A histidine in one of the target's loops sits at the heart of this site, touched by both CDR1 and CDR2 of the binder. The target is a DUF596 domain-containing protein from Pseudomonadota, and the binder is a 123-residue nanobody. Every structure and outcome here is a computed prediction, and none comes from an experiment.

Target sequence: MLTQEQIDFIYEDLIHAFDFLWFNIGHAYGMYAAQTDKDSFAERKNDFLFLLGKLLDEGKLKLAKKGKFLSGTTTELVEMFRKSFPDSDEAVDLGGAGIWFFTDECPAGAVWVFKEEGENEQGEKNEDCYLWT

Starting nanobody: EVQLVESGGGVVQPGGSLRLSCAASGFNFKINIGYWYRQAAGIERELIASIVLSFNPFYVDSVKGRFTISRDNSENTMYLQMNSLRAEDTGLYYCASLLQVFEEDGYTQKFYWGQGTLVTVSS

Backbone model:
């Protein structure tokens, strides 16, 4: 289970794809990318799903597949990931660091949401910006 | 079809420098995330650096301060500047990228690997 300090450190690097969220969780457990650790895998998977739900609830993250946003409650979206998530480090990594996140078996990619404050030069409210990963 | 091609590998003495390039070619795509991996003999391929769009680079501890990832958005080219090279940096260096490949009503994201370029650090 991640400490608040570990969560805060992970939140400094959120603009990467889900492979890096997985890697940064591993780093909190003293792992380098693409290393395996059977004893911590279940806990790291639970931490990933917890952060996924937290980020969705905070409005920092949306999920998309093939350029289209997924609909659903946070609980439904997290459960979709739980059901599809591999059972081992080897199956997540696929010869790299978290390559599974880029396969068709992964239900969605991350879209990071940036809140814009104020108005543009035309006096209109600024819209949220998205970083599609 | 989109292809990634690495170049710039070679033989260098410890303490030396090399600059690797990764050129993406093809049609109707945009690079989202660029990566460099390396693989030493008998070891699994390891991530060493990444860059989202043209900013916010990431490095593993073993290369921090010695390697710099960058990209030129106008040329679809990514670079790895490797300084203060050590014998343990020897290996096959792969670029990889998460691409957006544009289609009629949106895009598909796909992960591509290059073929690798060999870096040998030996005295």
């Amino acid at each position: 289970m991640l400490t608040q300090e570990q969560i805060d450190f992970i939140y400094e690097d959120l603009i990467h794809a889900f492979d890096f969220l997985w890697f940064n969780i591993g780093h909190a457990y003293g792992m380098y990318a693409a290393q395996t650790d059977k004893d911590s895998f279940a806990e790291r998977k639970n931490d990933f799903l917890f952060l996924l739900g937290k980020l969705l609830d905070e409005g920092k993250l949306k999920l998309a597949k093939k350029g289209k946003f997924l609909s659903g409650t946070t609980t439904e979206l997290v459960e979709m990931f739980r059901k599809s998530f591999p059972d081992s480090d080897e199956a997540v990594d696929l010869g790299g660091a978290g390559i599974w996140f880029f396969t068709d078996e992964c239900p969605a990619g991350a879209v990071w949401v940036f809140k814009e404050e104020g108005e543009n030069e035309q006096g209109e409210k600024n819209e949220d910006c998205y970083l599609w990963t | 079809e989109v292809q990634l091609v690495e170049s710039g590998g070679g033989v260098v003495q410890p303490g030396g420098s090399l600059r690797l390039s990764c050129a993406a070619s093809g049609f109707n795509f945009k690079i989202n995330i660029g990566y460099w991996y390396r693989q030493a003999a008998g070891i699994e391929r390891e991530l060493i650096a990444s860059i989202v769009l043209s900013f916010n680079p990431f490095y593993v501890d073993s290369v921090k301060g010695r390697f710099t990832i960058s990209r030129d958005n106008s040329e679809n080219t990514m670079y790895l500047q490797m300084n203060s090279l050590r014998a343990e940096d020897t290996g096959l260096y792969y670029c990889a990228s998460l691409l957006q490949v544009f289609e009629e009503d949106g895009y598909t994201q796909k992960f591509y690997w290059g073929q690798g370029t060999l870096v040998t650090v030996s005295s």

Numbering runs sequentially along each chain, not by antibody convention, and that histidine is His16. Each variant is built on and compared with the incumbent, the best design so far.

Ile33Trp changes a CDR1 residue that rests against target His16 and Ala17. Bearing this substitution, the binder is predicted to bind much less strongly. No reliable binding pose emerges, possibly because an indole needs more room than this target loop leaves.

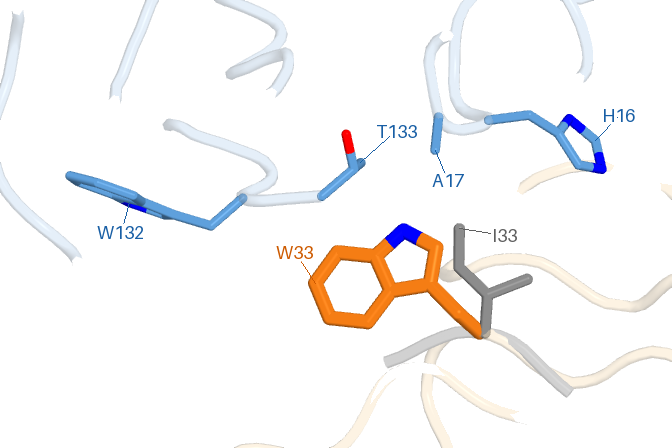
Ile33Trp overlaid on the incumbent's pose, with the old side chain gray, the new one orange and target His16, Ala17, Trp132 and Thr133 blue. The close-ups each come from a single predicted structure, whose polar contacts are dashed; some don't hold up in repeat predictions, and the text doesn't count them.

Lys30Ser+Tyr107Phe+Gln109Asn spans CDR1 and CDR3. Binder Lys30 has no steady contact, Tyr107 lies against target Gly67, and Gln109 touches target Thr133 and hydrogen-bonds to its backbone. The predicted binding outlook is strongly negative. The nanobody cannot be placed with confidence. Asparagine may be too short to keep the backbone bond, though that substitution is not tested alone.

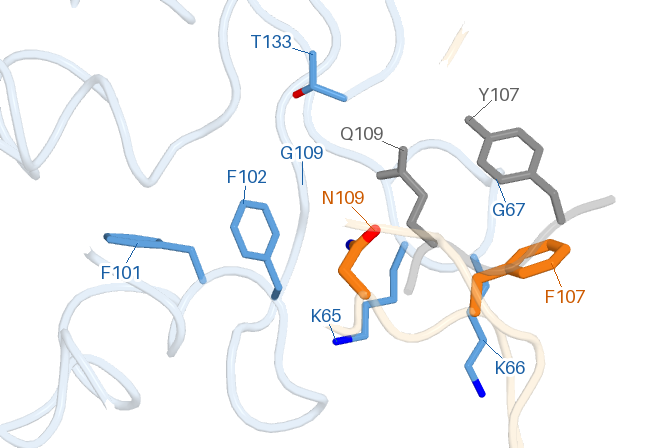
Gln109Asn and Tyr107Phe overlaid on the incumbent's pose, near target Lys66, Gly67, Phe102 and Thr133.

Val52Thr+Leu53Ile+Tyr107Trp alters the Gly67 contact and two CDR2 residues. Binder Val52 meets target Ile15, His16 and Leu131, and Leu53 also meets Leu131. The computed effect on binding is sharply negative. With no dependable pose, the cause is a guess: threonine brings a hydroxyl to a largely nonpolar patch, while the other substitutions change shape or bulk.

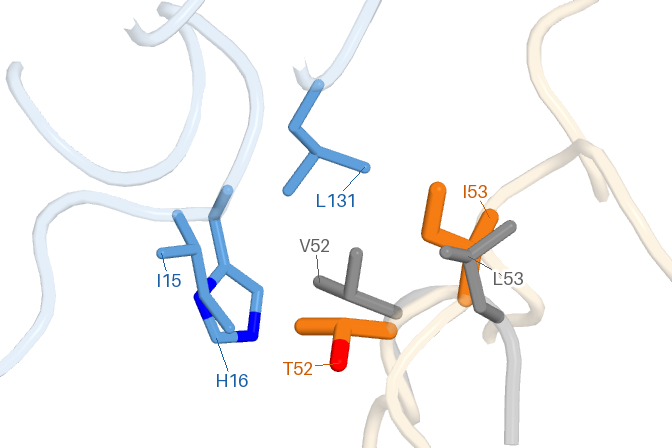
Val52Thr and Leu53Ile overlaid on the incumbent's pose, with target Ile15, His16 and Leu131.

Asn32Asp+Tyr107Arg+Phe111Met replaces the tyrosine beside Gly67, a CDR1 asparagine that hydrogen-bonds to the backbone of target Trp132, and a CDR3 ring lying on target Ile99 and Phe102. The predicted verdict is highly detrimental. The bound arrangement is uncertain. Two new charges could be costly to bury without partners, but their effects cannot be separated from the methionine's.

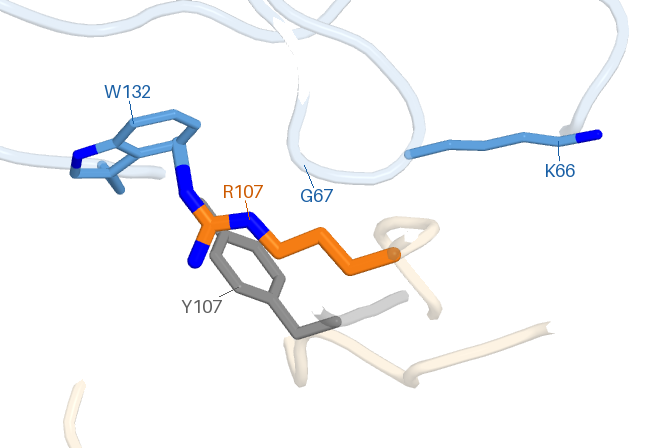
Tyr107Arg with target Lys66, Gly67 and Trp132.

Let's talk about Tyr107Phe alone, which removes the hydroxyl from the ring beside target Gly67. It is predicted to help binding, and this variant becomes the incumbent. Phe107 keeps Gly67 and also reaches target Trp132. Elsewhere, binder Tyr35 gains packing against target His16 and Phe102, while Asn56 loses its packing against Ile15. A less polar ring probably settles better beside the tryptophan. The earlier loss with Lys30Ser+Tyr107Phe+Gln109Asn therefore seems to involve the other substitutions.

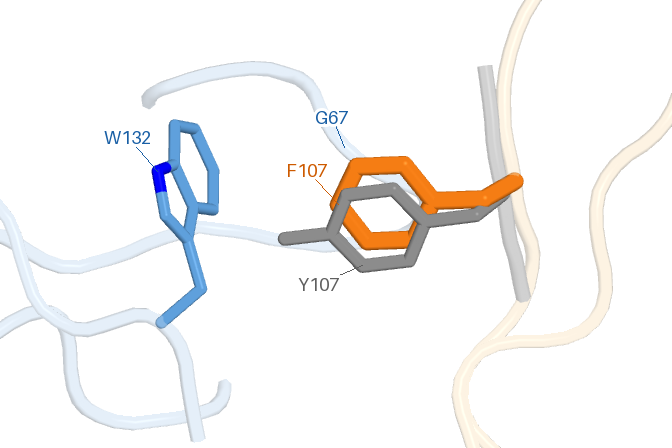
Tyr107Phe with target Gly67 and Trp132.

Val52Gly+Leu98Tyr+Phe111Leu changes three hydrophobic contacts. Binder Val52 sits against target Ile15 and His16, Leu98 in CDR3 against Phe102 and Thr133, and Phe111 against Ile99 and Phe102. With these substitutions, the binder is expected to bind far more weakly. No convincing complex results. Glycine may leave a cavity, and tyrosine may crowd target Phe102.

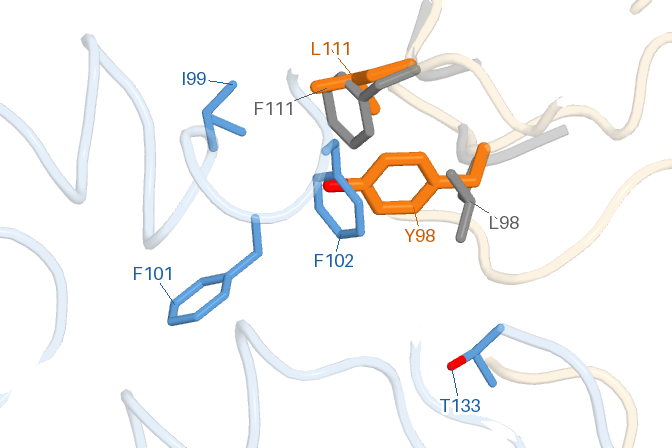
Leu98Tyr and Phe111Leu overlaid on the incumbent's pose, with target Ile99, Phe101, Phe102 and Thr133.

Tyr35Asn replaces a CDR1 residue that touches target His16 and Phe102 and hydrogen-bonds to Asp19. The modelled outlook for binding is much worse. The pose is no longer trustworthy. Asparagine can form hydrogen bonds, but it probably neither reaches Asp19 nor fills the space the ring leaves.

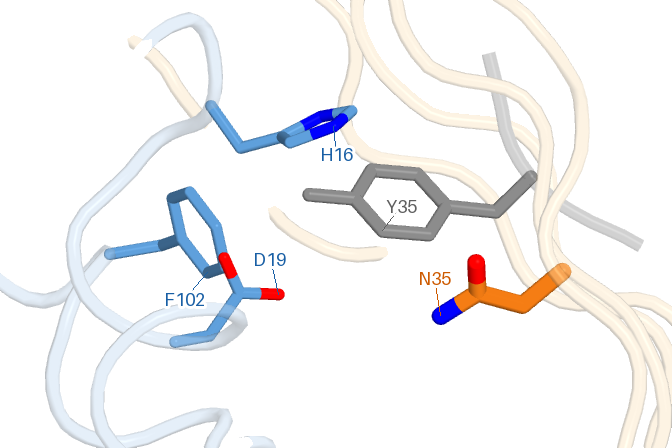
Tyr35Asn with target His16, Asp19 and Phe102.

Phe111Tyr adds a hydroxyl to the binder ring that meets target Ile99 and Phe102. Its predicted effect on binding is strongly negative. There is no reliable pose to inspect, but this nonpolar helical surface may offer the hydroxyl neither room nor a well-placed partner.

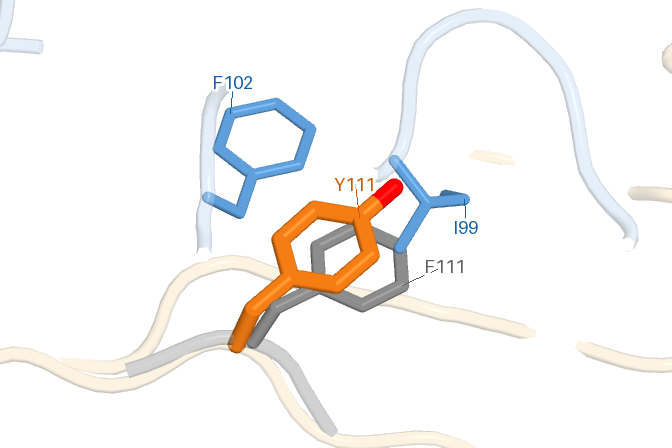
Phe111Tyr overlaid on the incumbent's pose, with target Ile99 and Phe102.

Asn32Leu+Tyr35Lys+Phe111Tyr combines that substitution with changes to the asparagine bonded to target Trp132 and the tyrosine bonded to Asp19. The computed verdict is severely detrimental. The nanobody has no clear placement. Lysine could in principle pair with Asp19, but nothing here rescues Phe111Tyr, which is damaging even alone.

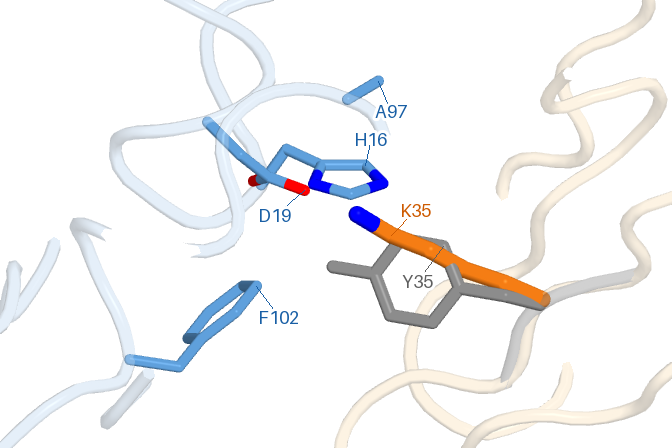
Tyr35Lys overlaid on the incumbent's pose, with target His16, Asp19, Ala97 and Phe102.

Consider Tyr35Trp, which puts a larger aromatic where tyrosine meets target His16, Asp19 and Phe102. It is predicted to hurt binding badly. Again the pose is unresolved. Aromatic character alone seems insufficient, and together with Tyr35Asn this suggests that the site suits tyrosine's particular size and hydroxyl position.

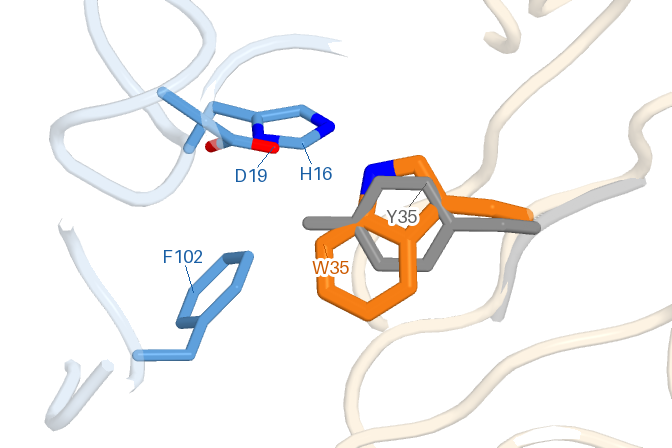
Tyr35Trp overlaid on the incumbent's pose, with target His16, Asp19 and Phe102.

Thr108Asp changes a CDR3 residue that only grazes target Lys66. Carrying it, the binder is predicted to bind more strongly, and the new incumbent holds Tyr107Phe+Thr108Asp. Asp108 lies against Lys66 and forms a salt bridge with it. The likely gain is that a marginal contact becomes a complementary charge pair, with little given up.

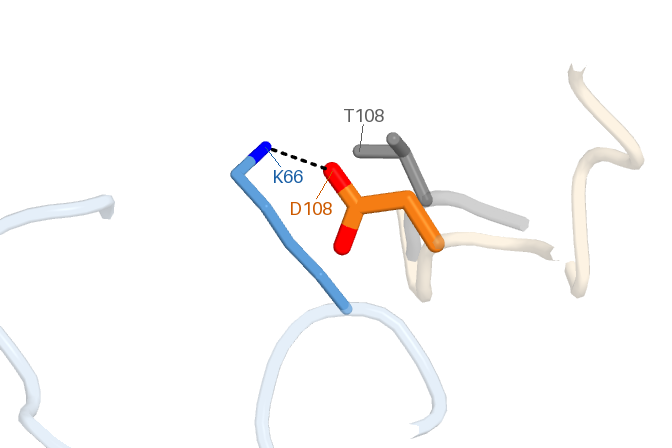
Thr108Asp with target Lys66.

Phe58Tyr+Gln100Phe+Phe107Gln involves CDR2 and CDR3. Binder Phe58 rests on target Phe20 and Phe23, and Gln100 brushes Trp132. Binder Phe107 touches Gly67 and Trp132 and shares a backbone-to-backbone hydrogen bond with Gly67. The predicted outlook is very unfavorable. No credible pose is found. Plausibly, glutamine gives up the ring packing at Trp132 and the new hydroxyl suits the target's phenylalanine pair poorly, but neither is isolated.

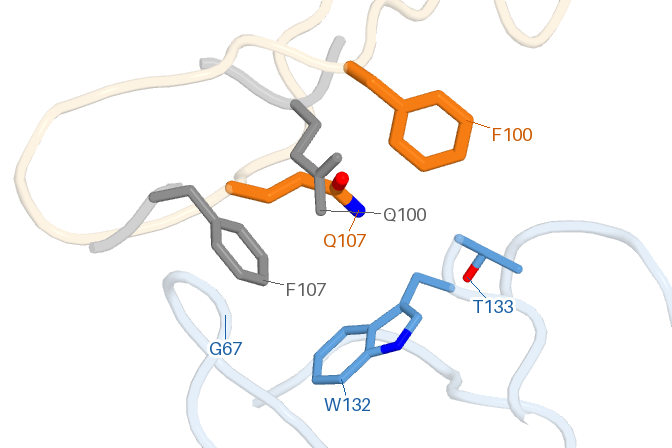
Phe107Gln and Gln100Phe with target Gly67, Trp132 and Thr133.

Phe111Tyr is now made with Asp108 in place, again changing the ring against target Ile99 and Phe102. The modelled effect on binding is heavily negative. The complex is once more uncertain, which suggests that the salt bridge cannot offset a hydroxyl here.

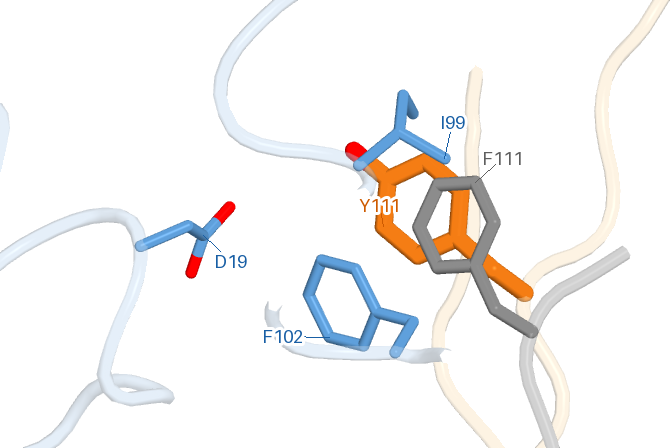
Phe111Tyr with target Asp19, Ile99 and Phe102.

Asn32Ile+Ser54Asp+Asn56His covers CDR1 and CDR2. Binder Asn32 hydrogen-bonds to the backbone of target Trp132, Ser54 has no steady contact, and Asn56 only skims Ile15. The predicted verdict is beneficial, and all three substitutions join the incumbent. His56 hydrogen-bonds to target Asp13 and packs against Ile15. Ile32 trades the backbone bond for faint contact with Leu131, Trp132 and Thr133, Asp54 finds no steady partner, and binder Ser50 loses its packing against target Phe20. His56 offers the most visible explanation, but the credit belongs to the set.

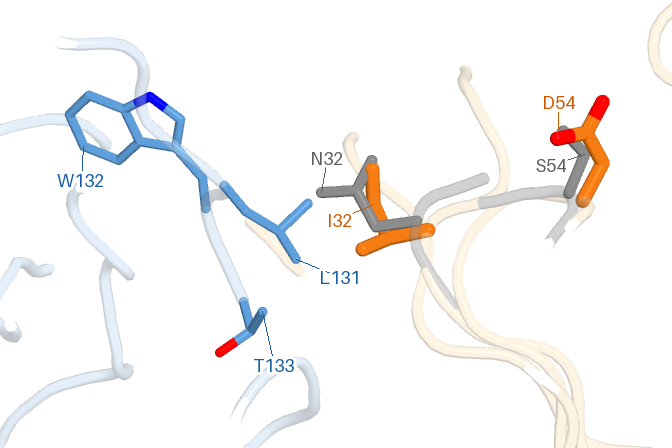
Asn32Ile and Ser54Asp with target Leu131, Trp132 and Thr133.

Take Ile33Asp+Val52Leu+Phe111Asn. Binder Ile33 and Val52 share the target loop from Ile15 to Ala17, while Phe111 covers Ile99 and Phe102. The combination is predicted to hurt binding greatly. It yields no dependable pose, probably because two hydrophobic contacts turn polar at once, and the larger leucine may add crowding.

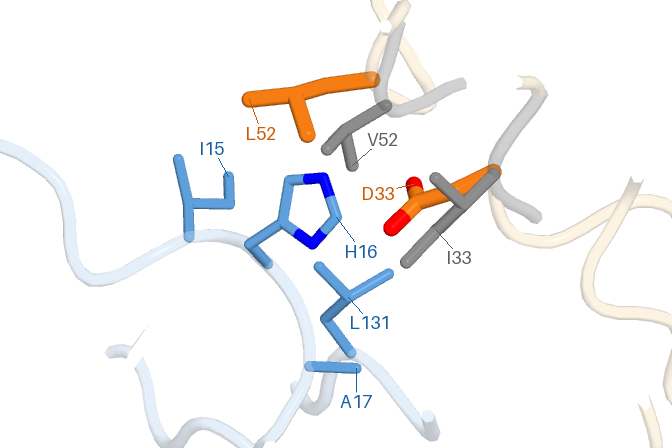
Val52Leu and Ile33Asp overlaid on the incumbent's pose, with target Ile15, His16, Ala17 and Leu131.

Phe111Leu swaps the ring on target Ile99 and Phe102 for an aliphatic side chain. With this substitution, predicted binding strength is about unchanged, so the incumbent keeps Phe111. Leu111 retains both contacts. Binder Asp108 gains a hydrogen bond to the backbone of target Lys66, while Tyr37 loses packing against Ala97 and Trp113 against Gly96. The position apparently needs a well-fitting nonpolar group more than a ring. That also points to the other substitutions in the earlier Val52Gly+Leu98Tyr+Phe111Leu result.

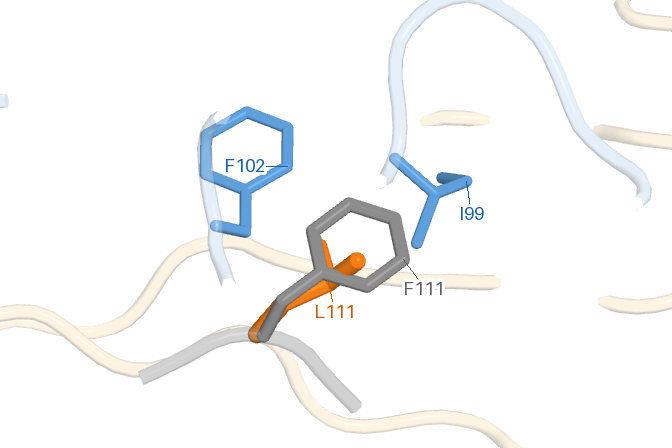
Phe111Leu with target Ile99 and Phe102.

Tyr35Asn+Phe58Tyr+Phe111Met changes three binder aromatics: Tyr35 at target His16, Asp19 and Phe102, Phe58 at Phe20 and Phe23, and Phe111 at Ile99 and Phe102. The computed binding outlook is far worse. No pose can be trusted. Tyr35Asn causes a large loss by itself, so this variant says little about the other two.

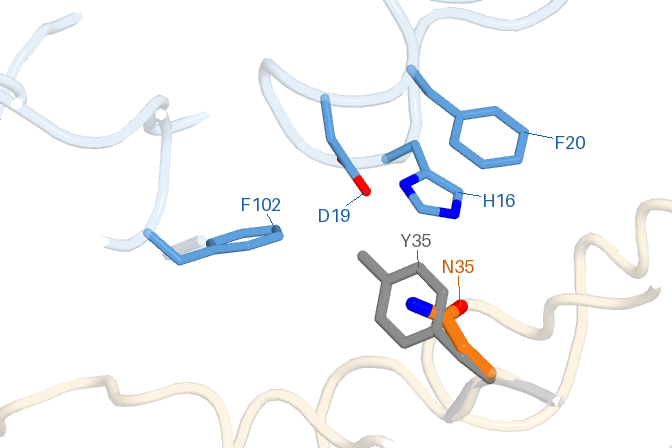
Tyr35Asn overlaid on the incumbent's pose, with target His16, Asp19, Phe20 and Phe102.

The best design overall carries Asn32Ile+Ser54Asp+Asn56His+Tyr107Phe+Thr108Asp. It ranks far above the start in predicted binding, and its interface is modelled with confidence.

Final sequence: EVQLVESGGGVVQPGGSLRLSCAASGFNFKIIIGYWYRQAAGIERELIASIVLDFHPFYVDSVKGRFTISRDNSENTMYLQMNSLRAEDTGLYYCASLLQVFEEDGFDQKFYWGQGTLVTVSS

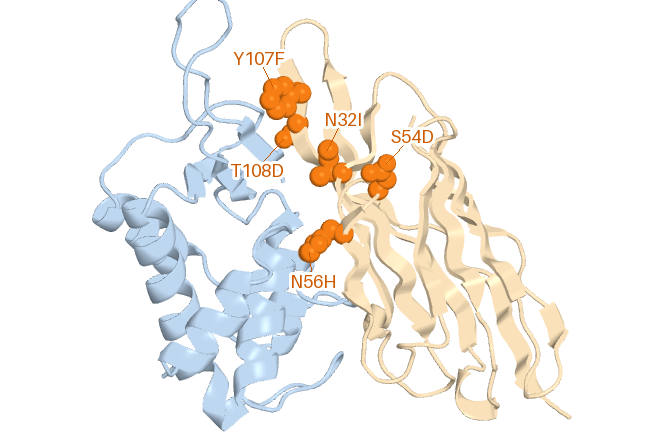
The whole final complex, with the target pale blue, the binder pale orange and side chains that differ from the start as orange spheres.

Against this target, the predictions favor a closely fitted hydrophobic surface around binder Tyr35, which touches target His16 and Phe102 and hydrogen-bonds to Asp19. Compact Ile33 and Val52 cover the His16 loop, and Ser50 hydrogen-bonds to the histidine itself. Binder Phe58 meets target Phe20 and Phe23, Leu98 meets Phe102 and Thr133, and Gln109 reaches the Thr133 backbone. Either phenylalanine or leucine at binder position 111 suits target Ile99 and Phe102. Framework residues Tyr37, Arg45, Leu47 and Trp113 contact the target between Gly95 and Ile99, although no variant tests them.

Around that core, the predictions favor phenylalanine at binder position 107 for target Gly67 and Trp132, and aspartate at 108 for Lys66. Histidine at 56, facing target Asp13 and Ile15, is favored in company with Ile32 and Asp54. They disfavor tryptophan at binder position 33, asparagine or tryptophan at 35, and tyrosine at 111. Less directly, the combined variants argue against putting polar or charged side chains where the binder's hydrophobic residues already fit.